User: The target is a CARDB domain-containing protein from Halodesulfurarchaeum.

Target sequence: MERRTVLRATGTVLLGLTAGCLGDDEPEFMLRVVNQNFGAGPDGNLTVWVTVSNPGNERQSGTVYVKADLNDDSMVRVRDVTLDAHETTEIQITYDQVYDDVTSFTLDASVEESE

Starting antibody Fv, numbered sequentially along each chain: VH: EVQLVQSGAEVKKPGESLKISCKGSGYTSKYPYIGWVRQMPGKGLEWMGIIDPVNSDTRYSPSFQGQVTISADKSITTAYLQWSSLKASDTAMYYCARGLDVNYPQDLGLWGQGTLVTVSS VL: DIVMTQTPLSSPVTLGQPASISCRSSQSVLEKGIELLASWLQQRPGQPPRLLIYENSLRASGVPDRFSGSGAGTDFTLKISRVEAEDVGVYYCMQGLLGRATFGGGTKVEIK

The predicted pose of the binder on its target:
Amino acid sequence: MERRTVLRATGTVLLGLTAGCLGDDEPEFMLRVVNQNFGAGPDGNLTVWVTVSNPGNERQSGTVYVKADLNDDSMVRVRDVTLDAHETTEIQITYDQVYDDVTSFTLDASVEESE
Amino acid sequence: EVQLVQSGAEVKKPGESLKISCKGSGYTSKYPYIGWVRQMPGKGLEWMGIIDPVNSDTRYSPSFQGQVTISADKSITTAYLQWSSLKASDTAMYYCARGLDVNYPQDLGLWGQGTLVTVSS
Amino acid sequence: DIVMTQTPLSSPVTLGQPASISCRSSQSVLEKGIELLASWLQQRPGQPPRLLIYENSLRASGVPDRFSGSGAGTDFTLKISRVEAEDVGVYYCMQGLLGRATFGGGTKVEIK
Repeated sequence: MERRTVLRATGTVLLGLTAGCLGDDEPEFMLRVVNQNFGAGPDGNLTVWVTVSNPGNERQSGTVYVKADLNDDSMVRVRDVTLDAHETTEIQITYDQVYDDVTSFTLDASVEESE
Repeated sequence: EVQLVQSGAEVKKPGESLKISCKGSGYTSKYPYIGWVRQMPGKGLEWMGIIDPVNSDTRYSPSFQGQVTISADKSITTAYLQWSSLKASDTAMYYCARGLDVNYPQDLGLWGQGTLVTVSS
Repeated sequence: DIVMTQTPLSSPVTLGQPASISCRSSQSVLEKGIELLASWLQQRPGQPPRLLIYENSLRASGVPDRFSGSGAGTDFTLKISRVEAEDVGVYYCMQGLLGRATFGGGTKVEIK
């Protein structure tokens, strides 16, 4: 139990309106992580689920960064997402690790505007 | 049935322009990216670039930036690859490809049949 | 730029015997610490490429279980447990994000 410890934490989204000065108003980046969780997937492997939402009125693309520490190894996986206005999607990441053999795991998912 | 269907083979002379197409049939905007891959005769695969055909967001491999134009028609989910002035060294097989699904848009799980382009005097 | 180096260049194999193809990346992570993962493509003679394995070890739909993949650090491997006649072709490893993908040089598998 304790070896699978620490679940957390919500994706916190804080987007302020930024005023474009002239001419070319770019839509504000609105994609946000609204949930993240982990557990055993159908195959018994460590699996992460990340829910990403577009609360905005424009189709947007972003890159979801899934930062993990698995058994003291740090790793980052990514998923490119494209969401229509008001769309929500769930992405899934499966690690090559039997869940019951996990001794420690931490998870932090975020989404950033694609470069 | 999801398919990527490419335009037919082309025989061209150096200096001519060309635009070839890749149309997704049975496919939705949820799998947006179409990528282009070159295979020169007897050689391996080379990544050229991608486009989201819904909004024309386009990214090129550095080796192909400025050498070709990738474009799309939003209304029919069709991507294009075009040259303004072909060279003999453009002779190759050109494939389009798409990501596997919404969870794996980066893994090229669906491929077109290829378009052979031959450029010779 | 990430370089993917495949070995061997050619793998003649007796029908029914195993084959093993290696791919080595020039680095183990991409920018921003992103884990480098490999996918594997099969190109049979005269055909377009076909995805076999993605994210090191996940088998694409319809790919027989005699194909398996693994990866750690900079080293990635595709294995065919028993080569069949239909497995003749060129195999490519691939890595990368959309827009920045790179392919290995290819490994020809043939029946001897």

Reply: All structures and binding outcomes here are predicted, not measured.

User: How does heavy-chain V102W with light-chain G99R fare?

Reply: V102 grazes target T89, and G99 has no stable contact. The pair ranks far lower than the starting design, which remains the reference. No reliable pose emerges, and neither mutation can be blamed alone.

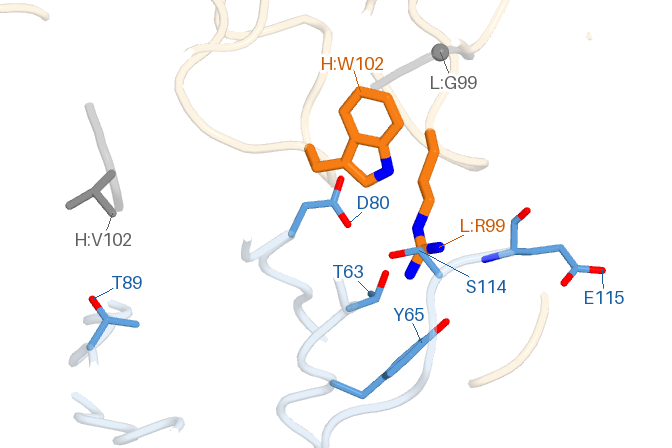
Heavy-chain V102W and light-chain G99R are overlaid on the earlier pose near target D80 and T89, with old side chains gray, new ones orange and target residues blue. Each close-up shows one of several predicted models, with close polar atoms joined by dashes; only those that persist from model to model count as bonds in the text.

User: What about heavy-chain V102W with light-chain L98F?

Reply: V102 brushes target T89, while L98 rests against target D80. By the model, this variant is far less likely to bind, so the reference stays. Its placement is too uncertain to show why.

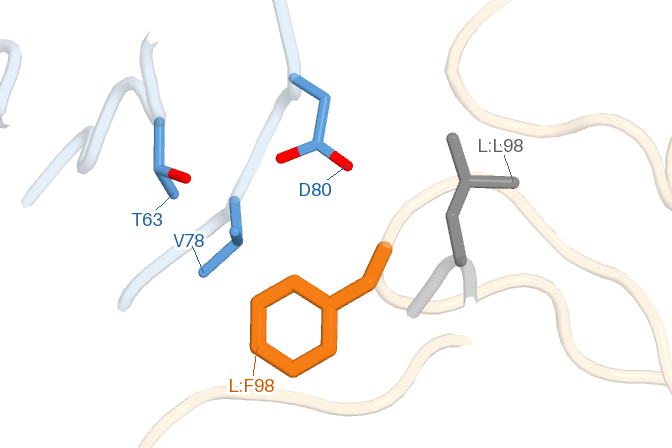
Light-chain L98F is shown with target T63, V78 and D80.

User: And heavy-chain N103G?

Reply: N103 makes a backbone hydrogen bond to target R79 and lies against target I91. The mutant ranks higher and becomes the reference. Glycine only skims target R79 and D80, so the contacts don't explain the gain; extra flexibility may suit this version of the loop.

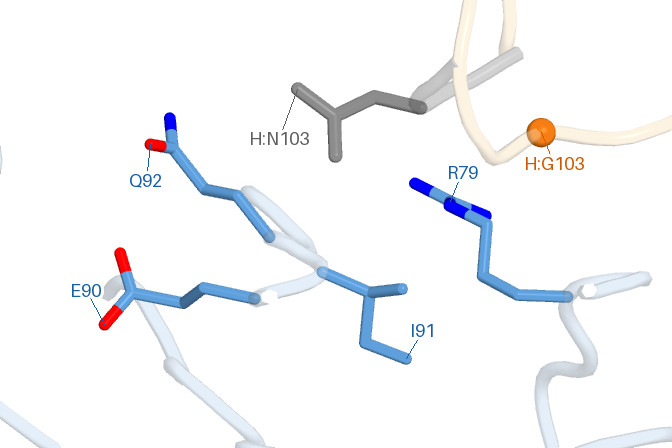
Heavy-chain N103G appears beside target R79, I91 and Q92.

User: What does heavy-chain Y33W do?

Reply: Y33 has no lasting contact in this reference. The ranking is about the same, and the mutation is set aside. Tryptophan hydrogen-bonds to target T82, but light-chain L97 leaves target V78, perhaps cancelling the benefit.

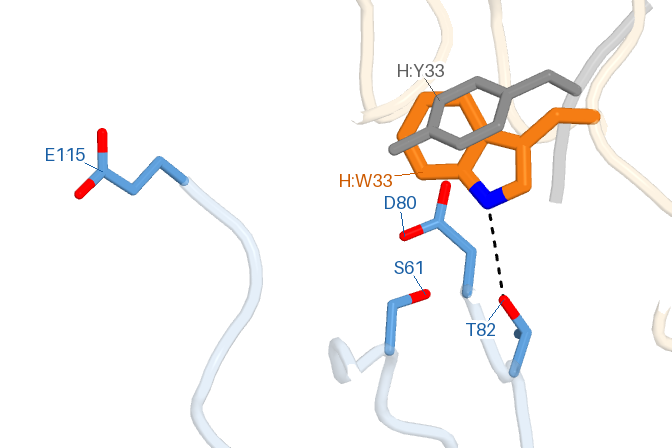
Heavy-chain Y33W is drawn with target S61, D80 and T82.

User: How about heavy-chain P32G with light-chain L97F?

Reply: P32 sits against target T82, and L97 against target V78. This round ranks far lower and is dropped. There is no dependable pose; losing proline's rigidity or crowding in a phenyl ring could each be responsible.

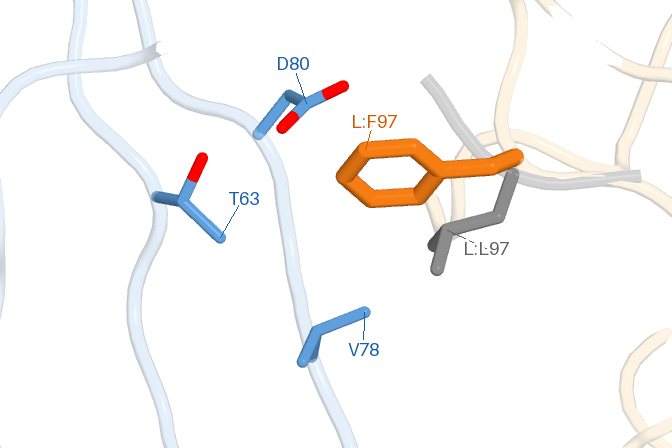
Light-chain L97F is shown near target T63, V78 and D80.

User: What follows from heavy-chain V102Q with light-chain G33Y and L58S?

Reply: V102 packs against target I91, G33 grazes target V76, and L58 leans on target T94. The trio ranks lower, leaving the reference in place. All three new residues make only glancing contacts. Heavy-chain G103 gains a backbone hydrogen bond with target D80, but heavy-chain D52 loses its salt bridge to target R59, and light-chain I34 and L97 leave target Y65 and V78. Reduced hydrophobic packing is a plausible cause.

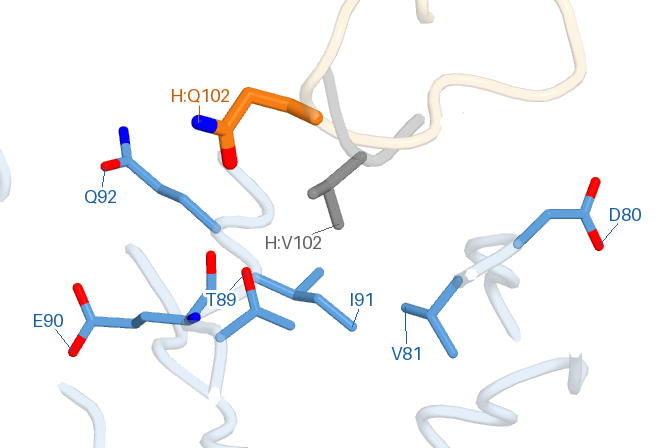
Heavy-chain V102Q appears with target E90, I91 and Q92.

User: And heavy-chain R59W and G103S with light-chain E55W?

Reply: Heavy-chain R59 brushes target E115, G103 skims target R79 and D80, and E55 forms salt bridges with target R77 and R79. Predicted binding is far less likely, so none is kept. No trustworthy pose results. Removing the acid beside two arginines is a reasonable suspect, though it isn't isolated.

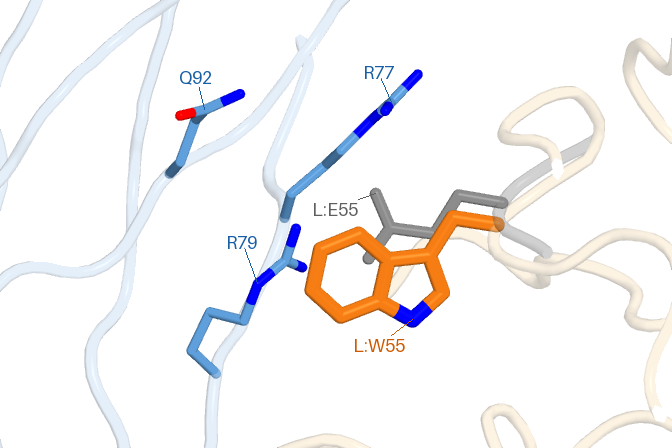
Light-chain E55W is overlaid on the earlier pose beside target R77, R79 and Q92.

User: What about light-chain G99R alone?

Reply: G99 has no consistent target partner. The mutant ranks higher and is the new reference. Arginine forms a salt bridge with target D80 and a hydrogen bond to target S114, probably supplying reach and charge that glycine lacks. Heavy-chain R59 also bonds to the backbone of target E115, although heavy-chain D52 and V54 release target R59 and light-chain I34 leaves target Y65.

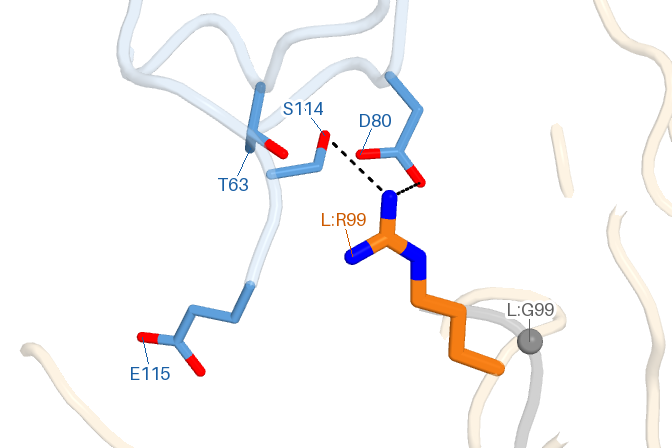
Light-chain G99R is drawn with target D80, S114 and E115.

User: And light-chain L98F alone?

Reply: L98 now lacks a stable contact. The model finds the mutant less likely to bind, so the reference holds. The ring merely grazes target T63 and Y65. Salt bridges from heavy-chain K30 to target E87 and light-chain K32 to target E115 disappear, which may account for the drop.

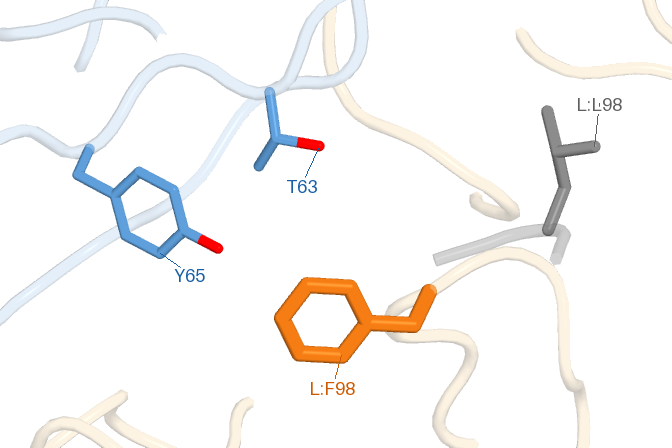
Light-chain L98F is shown near target T63 and Y65, with the old binder overlaid on the new pose.

User: How does heavy-chain Y104I fare?

Reply: Y104 lightly touches target R79. The ranking is essentially unchanged, and tyrosine stays. Isoleucine packs against that arginine, and light-chain I34 regains target Y65, suggesting the aromatic ring is dispensable here.

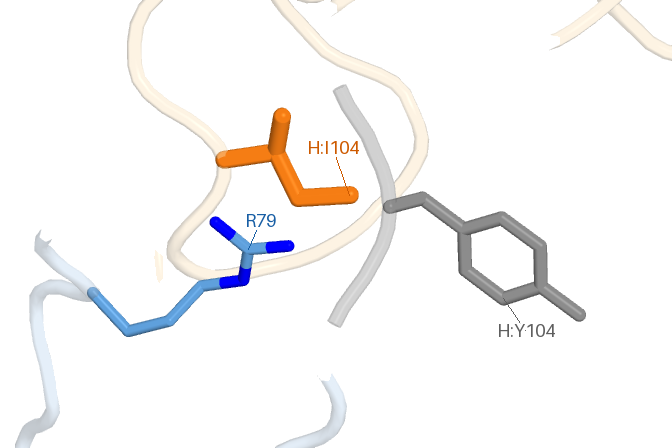
Heavy-chain Y104I appears beside target R79, with the old binder overlaid on the new pose.

User: What of heavy-chain V102P with light-chain E31Y?

Reply: V102 skims target D80 and T89, while E31 has no steady partner. The pair ranks about level with the reference and isn't kept. Proline just brushes target D80 and tyrosine finds no lasting contact, so both may be too peripheral in this pose to matter.

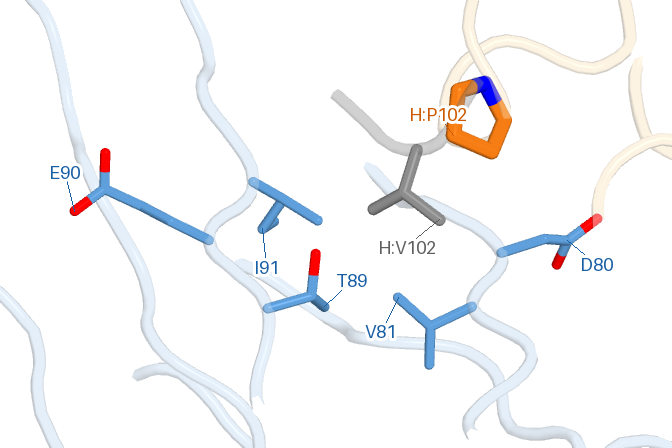
Heavy-chain V102P is drawn with target D80, T89 and I91.

User: And light-chain L58Y?

Reply: L58 rests on target T94. The mutant ranks far lower and is discarded. Tyrosine still meets T94, but the salt bridges from heavy-chain K30 to target E87 and light-chain K32 to target E115 break, while contacts with target R59 and Y65 return. The larger ring may shift the binder, though the contacts don't explain so steep a fall.

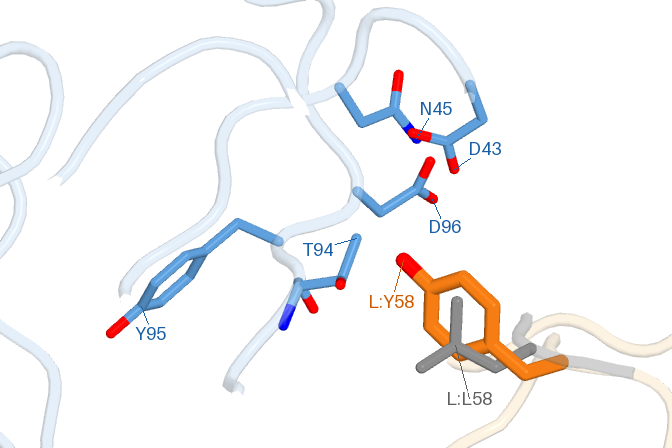
Light-chain L58Y is shown among target T94, Y95 and D96.

User: What does light-chain L37V do?

Reply: L37 lies against target R77. Binding is less likely by the model, so leucine stays. Valine keeps that contact, and contacts with target R59 and Y65 return, but heavy-chain K30 loses target E87. Perhaps the shorter, beta-branched side chain needs a less favorable pose to reach the arginine.

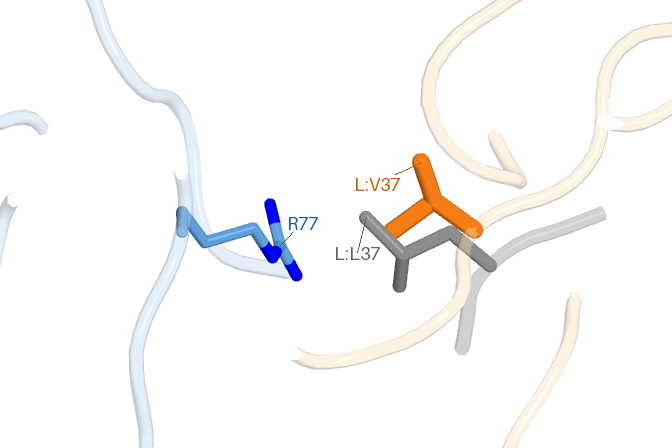
Light-chain L37V appears beside target R77.

User: How about heavy-chain Y33W, V102W and G103N together?

Reply: Y33 has no stable contact, V102 grazes target D80 and T89, and G103 brushes target R79 and Q92. The combination ranks higher and becomes the reference.

W33 hydrogen-bonds to target T82, W102 lies against target E90, and the restored N103 hydrogen-bonds to target R79 and Q92. Heavy-chain D52 and V54 regain target R59, and light-chain G33 pairs with the backbone of target V76, while light-chain K32 and L58 lose contacts. Broader coverage of the target's strands may explain the gain. No mutation earns sole credit, and since none of these residues showed an advantage earlier, context probably matters.

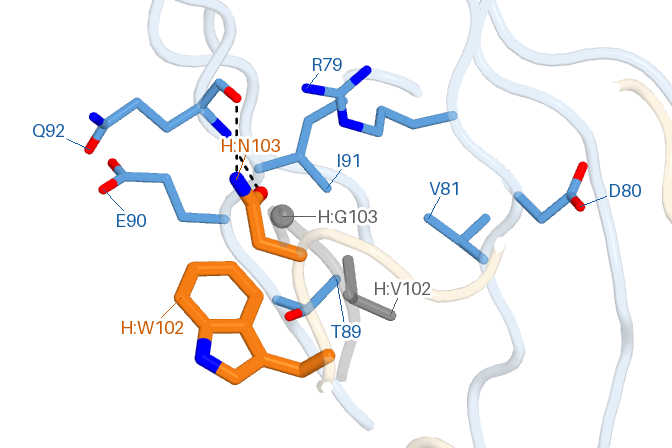
Heavy-chain G103N and V102W are drawn with target R79, E90, I91 and Q92.

User: And heavy-chain Q106N with light-chain L98F?

Reply: Q106 rests on target D80 and bonds to its backbone, while L98 now touches target T63. The model rates this pair more likely to bind, making it the reference. N106 hydrogen-bonds to target D80, and F98 spans target T63 and V78. Light-chain R99 trades its D80 salt bridge and bonds to the backbone of target G62 and V81 for a hydrogen bond to target T82. L98F alone ranked lower, so the ring may fit only in these altered surroundings, or the shorter amide may carry the gain.

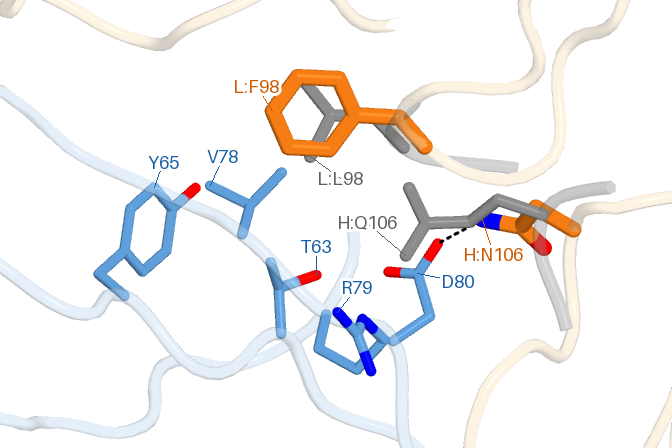
Light-chain L98F and heavy-chain Q106N are shown with target T63, V78 and D80.

User: What about light-chain E55Y with R99N?

Reply: E55 forms salt bridges with target R77 and R79, and light-chain R99 engages target D80 and T82. This round ranks far lower, and the reference stands. Tyrosine lies along target R79 and hydrogen-bonds to it, but both salt bridges vanish; asparagine keeps D80 and loses T82. Lost charge pairing is the likely cost, though the two mutations aren't separated.

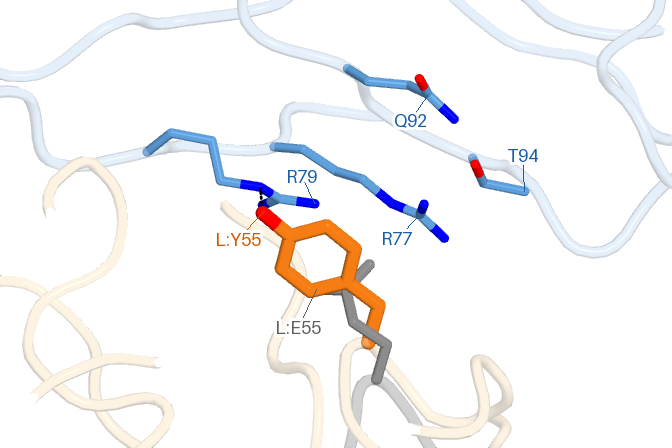
Light-chain E55Y appears with target R77, R79 and Q92.

User: Which design is best overall, and what does this target want?

Reply: The best carries heavy-chain Y33W, V102W and Q106N with light-chain L98F and G99R. It ranks far higher than the start, with a confidently predicted interface.

Its sequence: VH: EVQLVQSGAEVKKPGESLKISCKGSGYTSKYPWIGWVRQMPGKGLEWMGIIDPVNSDTRYSPSFQGQVTISADKSITTAYLQWSSLKASDTAMYYCARGLDWNYPNDLGLWGQGTLVTVSS VL: DIVMTQTPLSSPVTLGQPASISCRSSQSVLEKGIELLASWLQQRPGQPPRLLIYENSLRASGVPDRFSGSGAGTDFTLKISRVEAEDVGVYYCMQGLFRRATFGGGTKVEIK

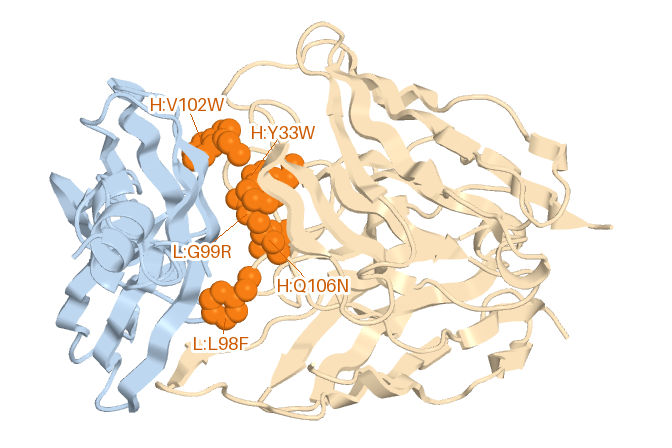
The whole final complex shows the target in pale blue and the binder in pale orange, with side chains that differ from the start as orange spheres.

The predictions favor matching the charges and backbone of the target strand from V76 to T82. On the light chain, that means acidic E35 and E55 at target R77, with E55 also reaching R79, and backbone pairing from G33 and E35 to target V76. Light-chain arginine at 99, near target D80, helps even as a lone mutation. Hydrophobic light-chain I34 and F98 cover target V78, and L37 supports target R77.

On the heavy chain, they favor the combination of tryptophans at 33 and 102, meeting target T82 and E90/I91, and asparagines at 103 and 106, bonding to target R79, Q92 and D80. Acidic heavy-chain D52 pairs with target R59, while heavy-chain 104 accepts tyrosine or isoleucine.

They disfavor valine at light-chain 37, tyrosine at light-chain 58, and combinations that replace light-chain E55 with an aromatic residue. Large rings at heavy-chain 102 and light-chain 98 appear in both higher- and lower-ranked designs, so they are best judged together with their neighbors.